# Designing an antibody Fv against a nitrate/nitrite response regulator

The target is a nitrate/nitrite response regulator protein from Gammaproteobacteria, possibly a single domain of it.

Target sequence: MQEKLKVLLIDDHPLMRRGIKQLIELEENFEVIADVGSGAEGISVALQTSPDLIILDLNMKGLSGLDTLRGLRAEEVDARIAILTVSDAKNDILL

Starting Fv, numbered sequentially along each chain: VH: QVQLLQSGAELVRPGSSVKISCKASGYSFTRYFMHWVKQRPGQGLEWIGQIDPKRGRTHYNGNFRDKATLTADKSSSTAYMHLSSLTSEDSAVYFCARFNSPRNAFDYWGQGTLVTVSA VL: DIQMTQSPASLSVSVGETVTITCRASENVKIYLIWYQQKQGKSPQLLVYAADNLADGVPSRFSGSGSGTQYSLKINSLQSEDFGSYYCQHRKTVDSTFGAGTKLEIK

Computed backbone of the complex, before any changes:
């Protein structure tokens, strides 16, 4: 039995977040277990769910995606972290 | 169906320790965090801590940091809580509960394990 | 730590009445608010999640509401099986806490 990879989505735009979630869920190997609108919420959820993959939109207004990435590293979150840009989500995977 | 089955009641002396088990069935044990909750007789619920059964990482309520140790055995789908240096304040029912991430809530609970600390 | 203040501590009511239980957080919990029901001698059961979503199998006479620091659980037309204790919980942080509980007793 194949287990789906747990995905946490962090993006501060609700419409963008919904669209990205739909794209991720087209892949049978992934399950979006949470989507959140801020970096702080994202770090907290990561510590409570231990996702396999975190999709982080670098283009968040307000608190930068880099600050969120630094926070995830400081908490030693053991997930792969993929960075999204407006151009191509697949090209922005950062581990 | 999802079930969390806890070990039976314990009657123990002050100063001793006890290990409570919580056997999970009906779901993928490693996909869900397990939480533990204390309820003293006639009292409310008190969160003890959580464990990621896949990775073994734990987080504790500060009041329990020197009291409780959470472990998990992936091969038997069983979570454990070890309580040390027991006093009468530790007499309580202890629950395990599964964390459901989409709901951000405890969706299934064990039946509870009564621990009685008596001289 | 986020403190949860639940009121009332107990309530004596009759079948058919409408009951409201409140839960106040010491800071904004952004709808990470949950309600559990615990009947005497039983385990707690999930009742409401994300402030206002009913768990599967929960009767429609239950409803949750609120935002920010103040949340409520309402039971319309109370039934005999609804007596017991009710607890709110926040899940905004890893160090989650429960309210002290509300015991709902038959009048």
């Amino acid at each position: 039995m194949q287990e789906k990879l747990k995905v946490l989505l962090i993006d501060d735009h609700p419409l963008m977040r919904r669209g990205i979630k739909q794209l991720i869920e087209l892949e049978e190997n992934f399950e979006v277990i949470a989507d959140v609108g801020s970096g702080a919420e994202g770090i907290s959820v990561a510590l409570q769910t231990s996702p396999d993959l975190i999709i982080l939109d670098l283009n968040m207004k307000g608190l930068s995606g880099l600050d969120t990435l630094r926070g995830l590293r400081a908490e030693e979150v053991d997930a792969r972290i993929a960075i999204l840009t407006v151009s191509d989500a697949k090209n922005d995977i950062l581990l | 169906q999802v079930q969390l089955l806890q070990s039976g009641a314990e009657l123990v002396r002050p100063g001793s320790s006890v290990k409570i088990s919580c056997k999970a069935s009906g779901y993928s044990f490693t996909r869900y965090f397990m939480h533990w909750v204390k309820q003293r007789p006639g009292q409310g619920l008190e969160w003890i801590g959580q464990i990621d059964p896949k990775r073994g990482r734990t987080h504790y309520n500060g009041n329990f940091r020197d009291k409780a140790t959470l472990t998990a055995d992936k091969s038997s789908s069983t979570a454990y809580m070890h309580l040390s240096s027991l006093t009468s304040e530790d007499s309580a029912v202890y629950f395990c509960a599964r964390f459901n991430s989409p709901r951000n809530a405890f969706d299934y609970w064990g039946q509870g394990t009564l621990v009685t600390v008596s001289a | 730590d986020i403190q949860m203040t639940q009121s009332p501590a107990s309530l004596s009511v009759s079948v058919g009445e409408t009951v409201t239980i409140t839960c106040r957080a010491s800071e904004n919990v952004k709808i990470y608010l949950i309600w559990y029901q615990q009947k005497q001698g039983k385990s707690p059961q999930l009742l409401v999640y994300a402030a206002d979503n009913l768990a599967d199998g929960v009767p429609s006479r239950f409803s949750g509401s609120g935002s920010g620091t103040q949340y409520s659980l309402k039971i319309n037309s109370l039934q005999s099986e609804d007596f017991g204790s009710y607890y709110c919980q926040h899940r905004k942080t890893v160090d989650s806490t429960f309210g002290a509980g509300t015991k709902l007793e038959i009048k």

All structures and binding effects here are computed predictions, not measurements.

## Variant 1

Q: VL R91 hydrogen-bonds to target Q48, and the VL K92 backbone to target S44. Are the CDR-L3 changes R91A and K92Y predicted to be neutral for binding?

A: No, beneficial, and this becomes the running best. A91 bonds to Q48 through its backbone, Y92 keeps the S44 bond, and VH F99 replaces VL V94 against Q48. Both long, positive side chains seem dispensable.

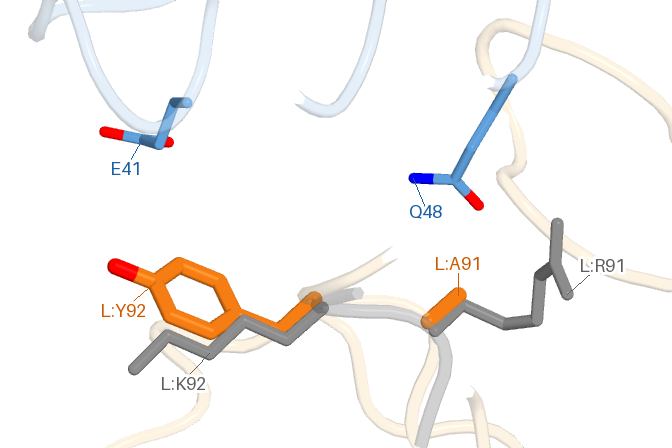
VL R91A and K92Y near target E41 and Q48, with old side chains gray, new ones orange and target residues blue. Only one of the repeated predictions is pictured each time, with dashes for its possible hydrogen bonds; the discussion ignores those that don't recur across predictions.

## Variant 2

Q: VH F33 (CDR-H1) rests on target Q48, T49 and S50. In CDR-L1, VL K30 salt-bridges and VL Y32 hydrogen-bonds to target E41. Are F33L, K30G and Y32R deleterious to predicted binding?

A: Yes, strongly. R32 salt-bridges to E41, but G30 loses contact, L33 misses S50, and three other VH hydrogen bonds disappear. The new charge pair apparently cannot compensate.

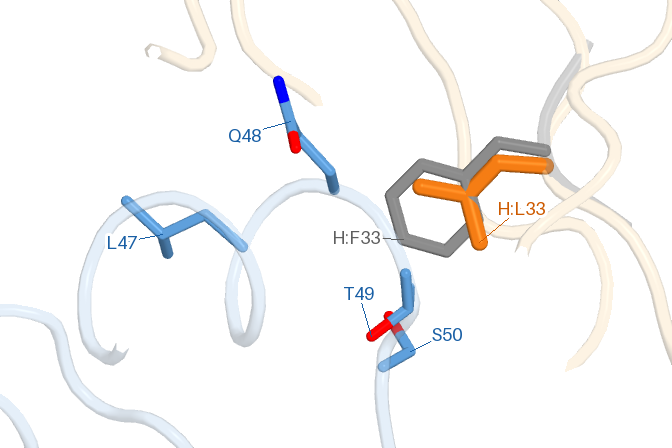
VH F33L beside target L47 to S50.

## Variant 3

Q: In CDR-H2, VH Q50 and R57 hydrogen-bond to the backbones of target L47 and E75. The VL Y92 backbone bonds to target S44. Do Q50E, R57N and Y92F reduce predicted binding?

A: Yes, sharply, and no reliable pose emerges. Glutamate cannot donate a hydrogen bond as glutamine does, and asparagine is much shorter than arginine, so either could contribute.

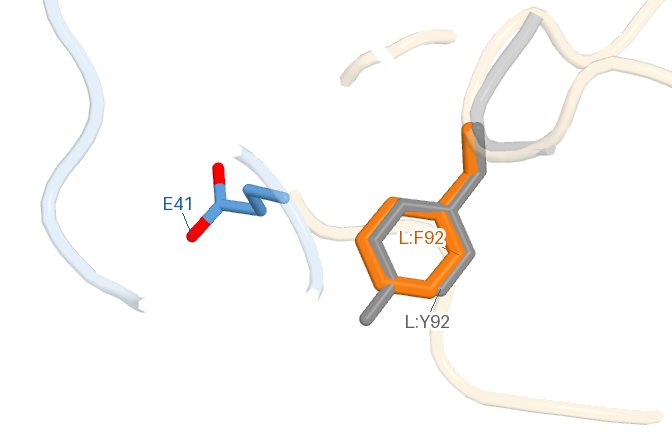
VL Y92F near target E41, overlaid on the earlier design's pose.

## Variant 4

Q: VH S28 hydrogen-bonds to target E3, and VH F33 covers target Q48 to S50. Are S28G and F33Y enhancing, neutral or detrimental for predicted affinity?

A: Highly detrimental, with no dependable placement of the Fv. Glycine removes a bonding hydroxyl, while the longer tyrosine may crowd the target.

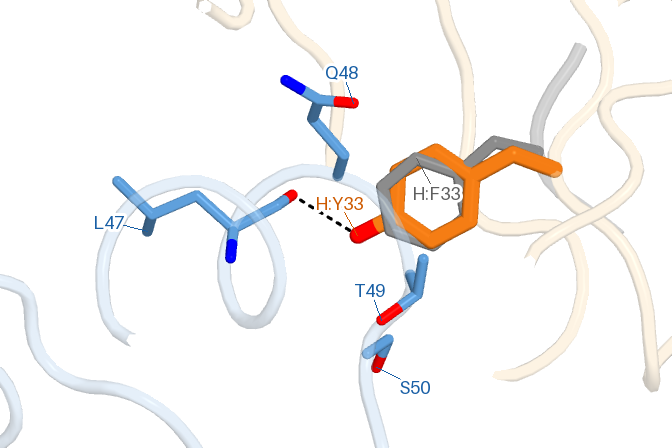
VH F33Y beside target L47 to S50.

## Variant 5

Q: VH R31 salt-bridges to target E3 and E31 and hydrogen-bonds with target K4 and K6. VL V94 touches target L47. Are R31N and V94I neutral for modelled binding?

A: No, very detrimental, and the pose becomes uncertain. Short, uncharged asparagine cannot reproduce arginine's salt bridges, a plausible cause, though V94I may contribute.

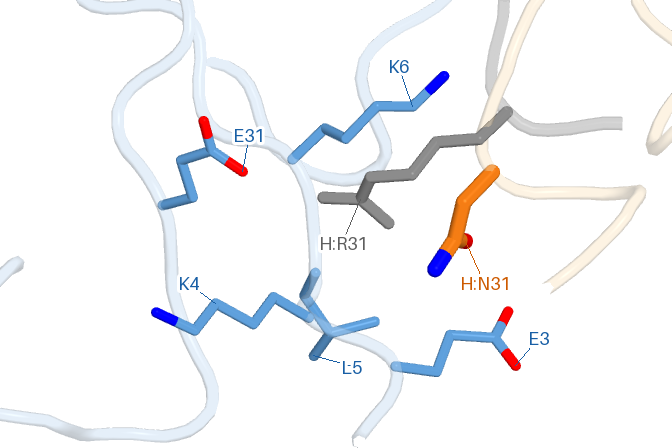
VH R31N with target E3 to K6 and E31.

## Variant 6

Q: VH F33 lies against target Q48 to S50, while VL Y32 packs and hydrogen-bonds with target E41. Are F33D and Y32S expected to be deleterious to binding?

A: Yes, severely. D33 bonds to target S50, but VH D52 and R55 lose their hydrogen bonds to it. S32 is probably too short to reach E41, and D33 may be uncomfortable near the equally negative VH D52.

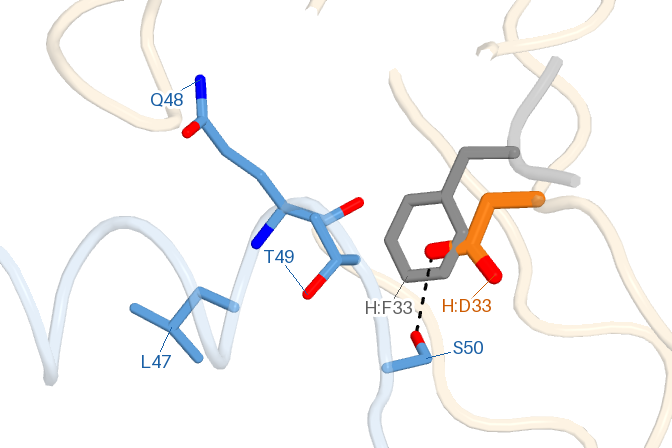
VH F33D beside target L47 to S50.

## Variant 7

Q: VH F33 packs against target Q48 to S50, and VH S101 (CDR-H3) hydrogen-bonds to the target I33 backbone. Do F33N and S101D reduce computed binding?

A: No, they increase it, and both join the running best. N33 bonds to S50 and the Q48 backbone, while D101 salt-bridges to target K6 and touches I33 and T49. Unlike aspartate, asparagine can donate to a backbone carbonyl, which may suit position 33, but neither change is tested alone.

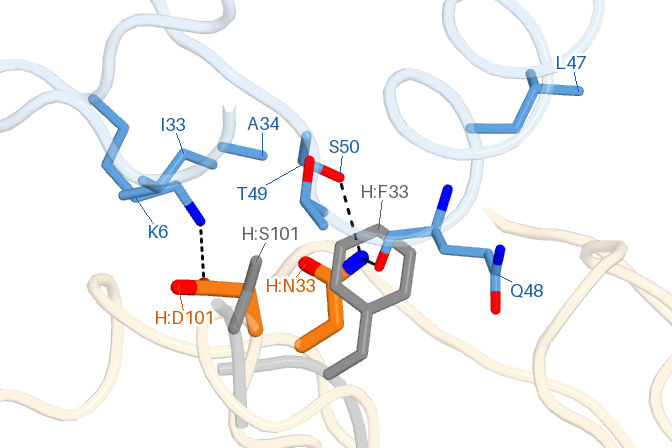
VH F33N and S101D with target K6, I33 and L47 to S50.

## Variant 8

Q: VH R57 now salt-bridges to target E76 and D78 and bonds to the E76 backbone. VL K30 only grazes target S38 and E41. How would you classify the predicted effect of R57K and K30L?

A: Roughly neutral, so the running best stands. K57 keeps only the backbone bond, and L30 brushes E41. The lost salt bridges seem to add little here.

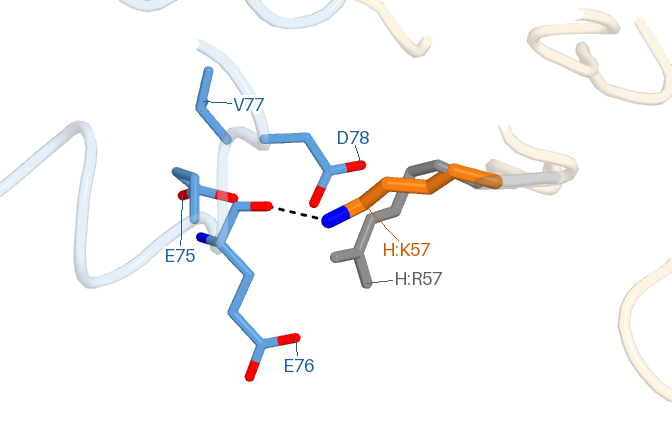
VH R57K beside target E75 to D78.

## Variant 9

Q: VH D101 pairs with target K6 and touches target I33 and T49, while the VL Y92 backbone bonds to target S44. Are D101G and Y92L neutral for predicted binding?

A: No, strongly detrimental. L92 keeps its bond, but G101 loses the salt bridge and most of its packing. That points toward D101G, although the tyrosine ring may also matter.

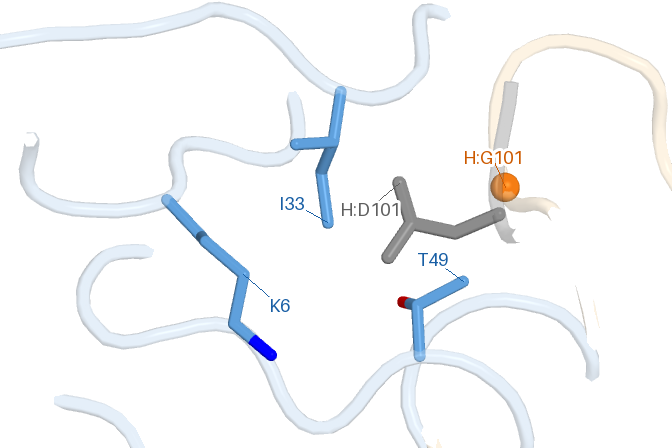
VH D101G with target K6, I33 and T49.

## Variant 10

Q: VH N33 bonds to target Q48 and S50, VH Q50 to target L47, and VH R57 to target E76 and D78. Are N33S, Q50Y and R57Y deleterious to modelled binding?

A: Yes, greatly, and no credible pose remains. Serine may fall short of asparagine's two partners, and two added rings may not fit.

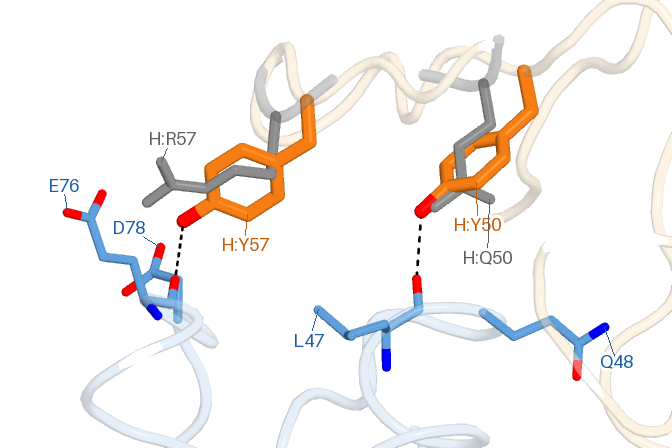
VH Q50Y and R57Y with target L47, Q48, E76 and D78.

## Variant 11

Q: VH R31 salt-bridges to target E31 and lies against target K6, which pairs with VH D101. Do R31K and D101R reduce predicted binding?

A: Yes, drastically, leaving the pose unresolved. R31K preserves charge, whereas D101R puts a positive group where K6 had a negative partner, making repulsion a likely cause.

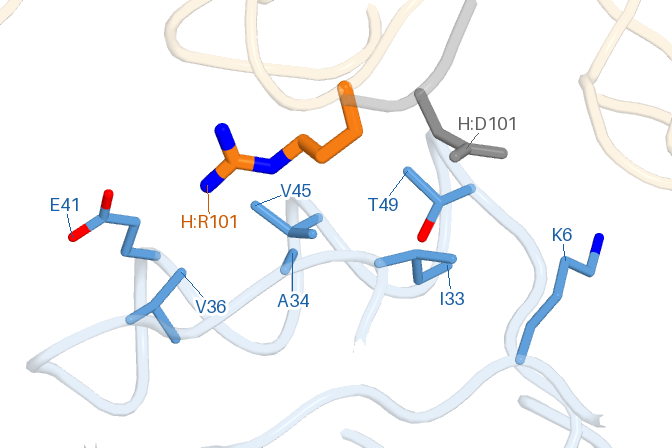
VH D101R with target residues including K6, I33 and T49.

## Variant 12

Q: VH P102 just brushes target I33, and VL V94 packs against target L47 and Q48. Are P102A and V94T enhancing, neutral or detrimental for computed affinity?

A: Strongly detrimental. A102 makes no lasting contact, T94 shifts to target S44 and L47, and VH D101 loses its salt bridge to target K6. Alanine may loosen CDR-H3 without adding a contact, and polar threonine may suit L47 less well.

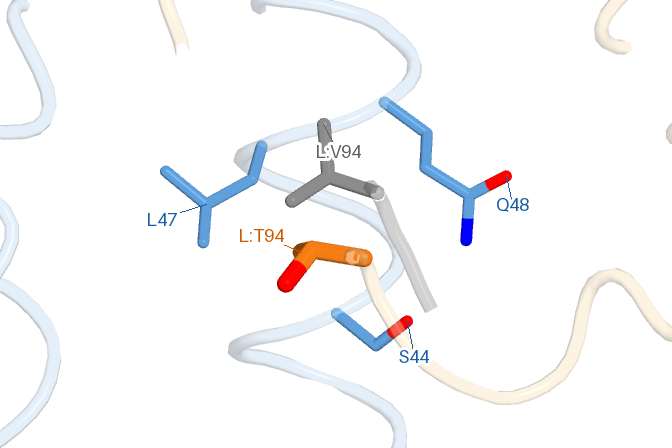
VL V94T with target S44, L47 and Q48.

## Variant 13

Q: In CDR-H3, VH F99 touches target Q48, P102 grazes target I33, and N104 has no lasting contact. Are F99L, P102K and N104L predicted to be neutral for binding?

A: No, beneficial, and all three enter the running best. K102 lies along I33 and salt-bridges to target E31, both leucines pack against Q48, and VL K30 regains its salt bridge to target E41. Proline is therefore not essential, and the added contacts may together explain the gain.

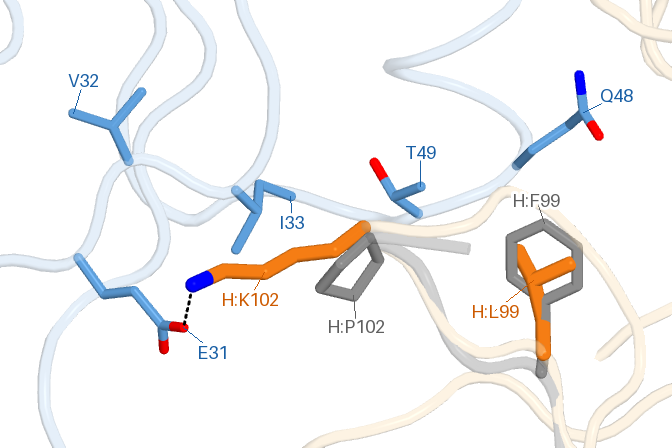
VH F99L and P102K with target E31 to I33, Q48 and T49.

## Variant 14

Q: VH D52 touches target S50 near the like-charged target D78. VH R57 pairs with target E76 and D78, and VL Y32 bonds to target E41. Are D52G, R57K and Y32D deleterious to predicted binding?

A: Yes, deleterious. G52 hardly reaches S50, K57 merely touches E76, and both D32 and VL K30 lose their hold on E41. R57K was tolerated in variant 8, so the other changes are likelier causes, with aspartate perhaps repelling E41.

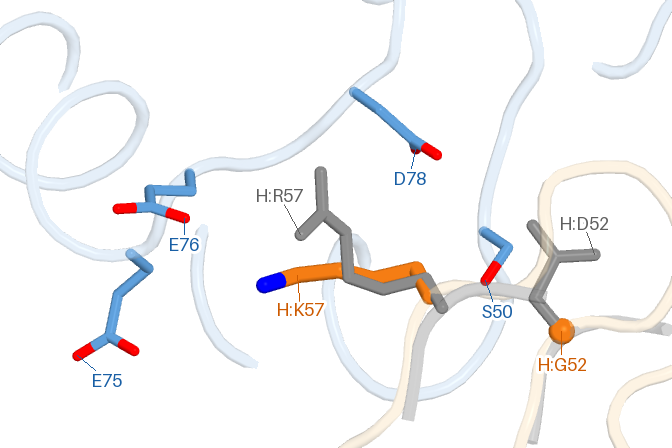
VH D52G and R57K with target S50, E75, E76 and D78.

## Variant 15

Q: VH D52 touches target S50, VH L99 packs against target Q48, and VH D101 pairs with target K6. Do D52L, L99F and D101R reduce expected binding?

A: Yes, steeply, with no trustworthy pose. Phenylalanine served at 99 in earlier designs. As in variant 11, R101 may repel K6, though D52L could also hurt.

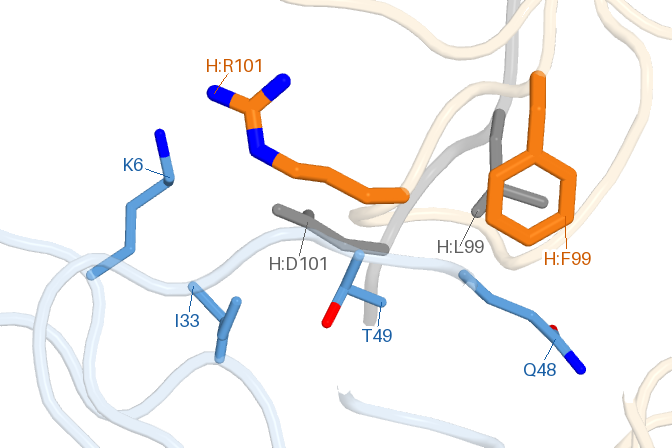
VH L99F and D101R with target K6, I33, Q48 and T49.

## Variant 16

Q: VL K30 salt-bridges to target E41, and the VL A91 backbone bonds to target Q48. How would you classify the predicted effect of K30L and A91G?

A: About neutral, so neither is kept. L30 packs against E41 and G91 retains the backbone bond, suggesting that neither the charge nor the methyl group is needed.

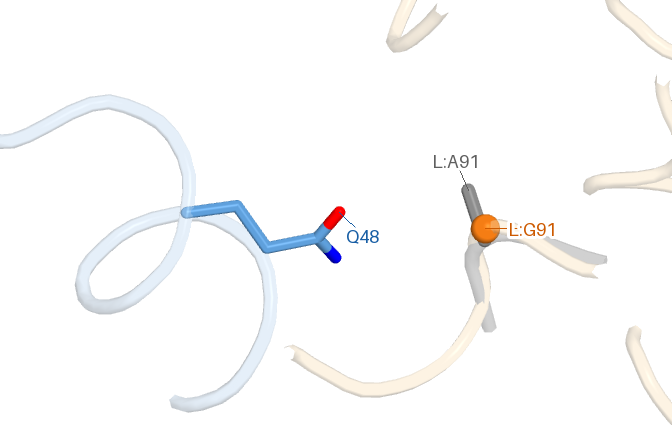
VL A91G beside target Q48.

## The best design

Variant 13 is the best overall, with a confidently modelled interface and far better predicted binding than the start. It carries VH F33N, F99L, S101D, P102K and N104L, plus VL R91A and K92Y.

Final sequence: VH: QVQLLQSGAELVRPGSSVKISCKASGYSFTRYNMHWVKQRPGQGLEWIGQIDPKRGRTHYNGNFRDKATLTADKSSSTAYMHLSSLTSEDSAVYFCARLNDKRLAFDYWGQGTLVTVSA VL: DIQMTQSPASLSVSVGETVTITCRASENVKIYLIWYQQKQGKSPQLLVYAADNLADGVPSRFSGSGSGTQYSLKINSLQSEDFGSYYCQHAYTVDSTFGAGTKLEIK

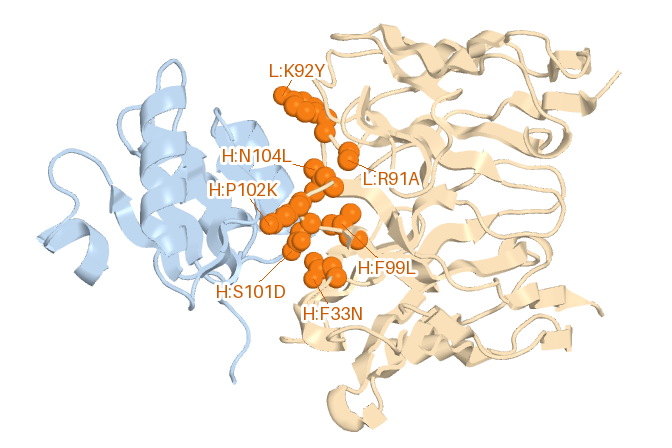
The final complex, with the target pale blue, the Fv pale orange and side chains that differ from the start as orange spheres.

## What this target wants

Every variant combines changes, so these preferences are inferences. Around target K6 and E31, the predictions favor complementary charges: aspartate at VH 101, arginine at VH 31 and lysine at VH 102.

Along target L47 to S50, they favor hydrogen-bonding amides at VH 33 and 50, with nonpolar packing from leucines at VH 99 and 104 and valine at VL 94. VL 91 bonds through its backbone and can be small. Target E41 appears best served by tyrosine at VL 32, while VL 30 tolerates leucine and VH 57 tolerates lysine.

The predictions argue against glycine or arginine at VH 101, replacing VL Y32, and losing the amide at VH 33 or 50. Every variant that does so fares worse.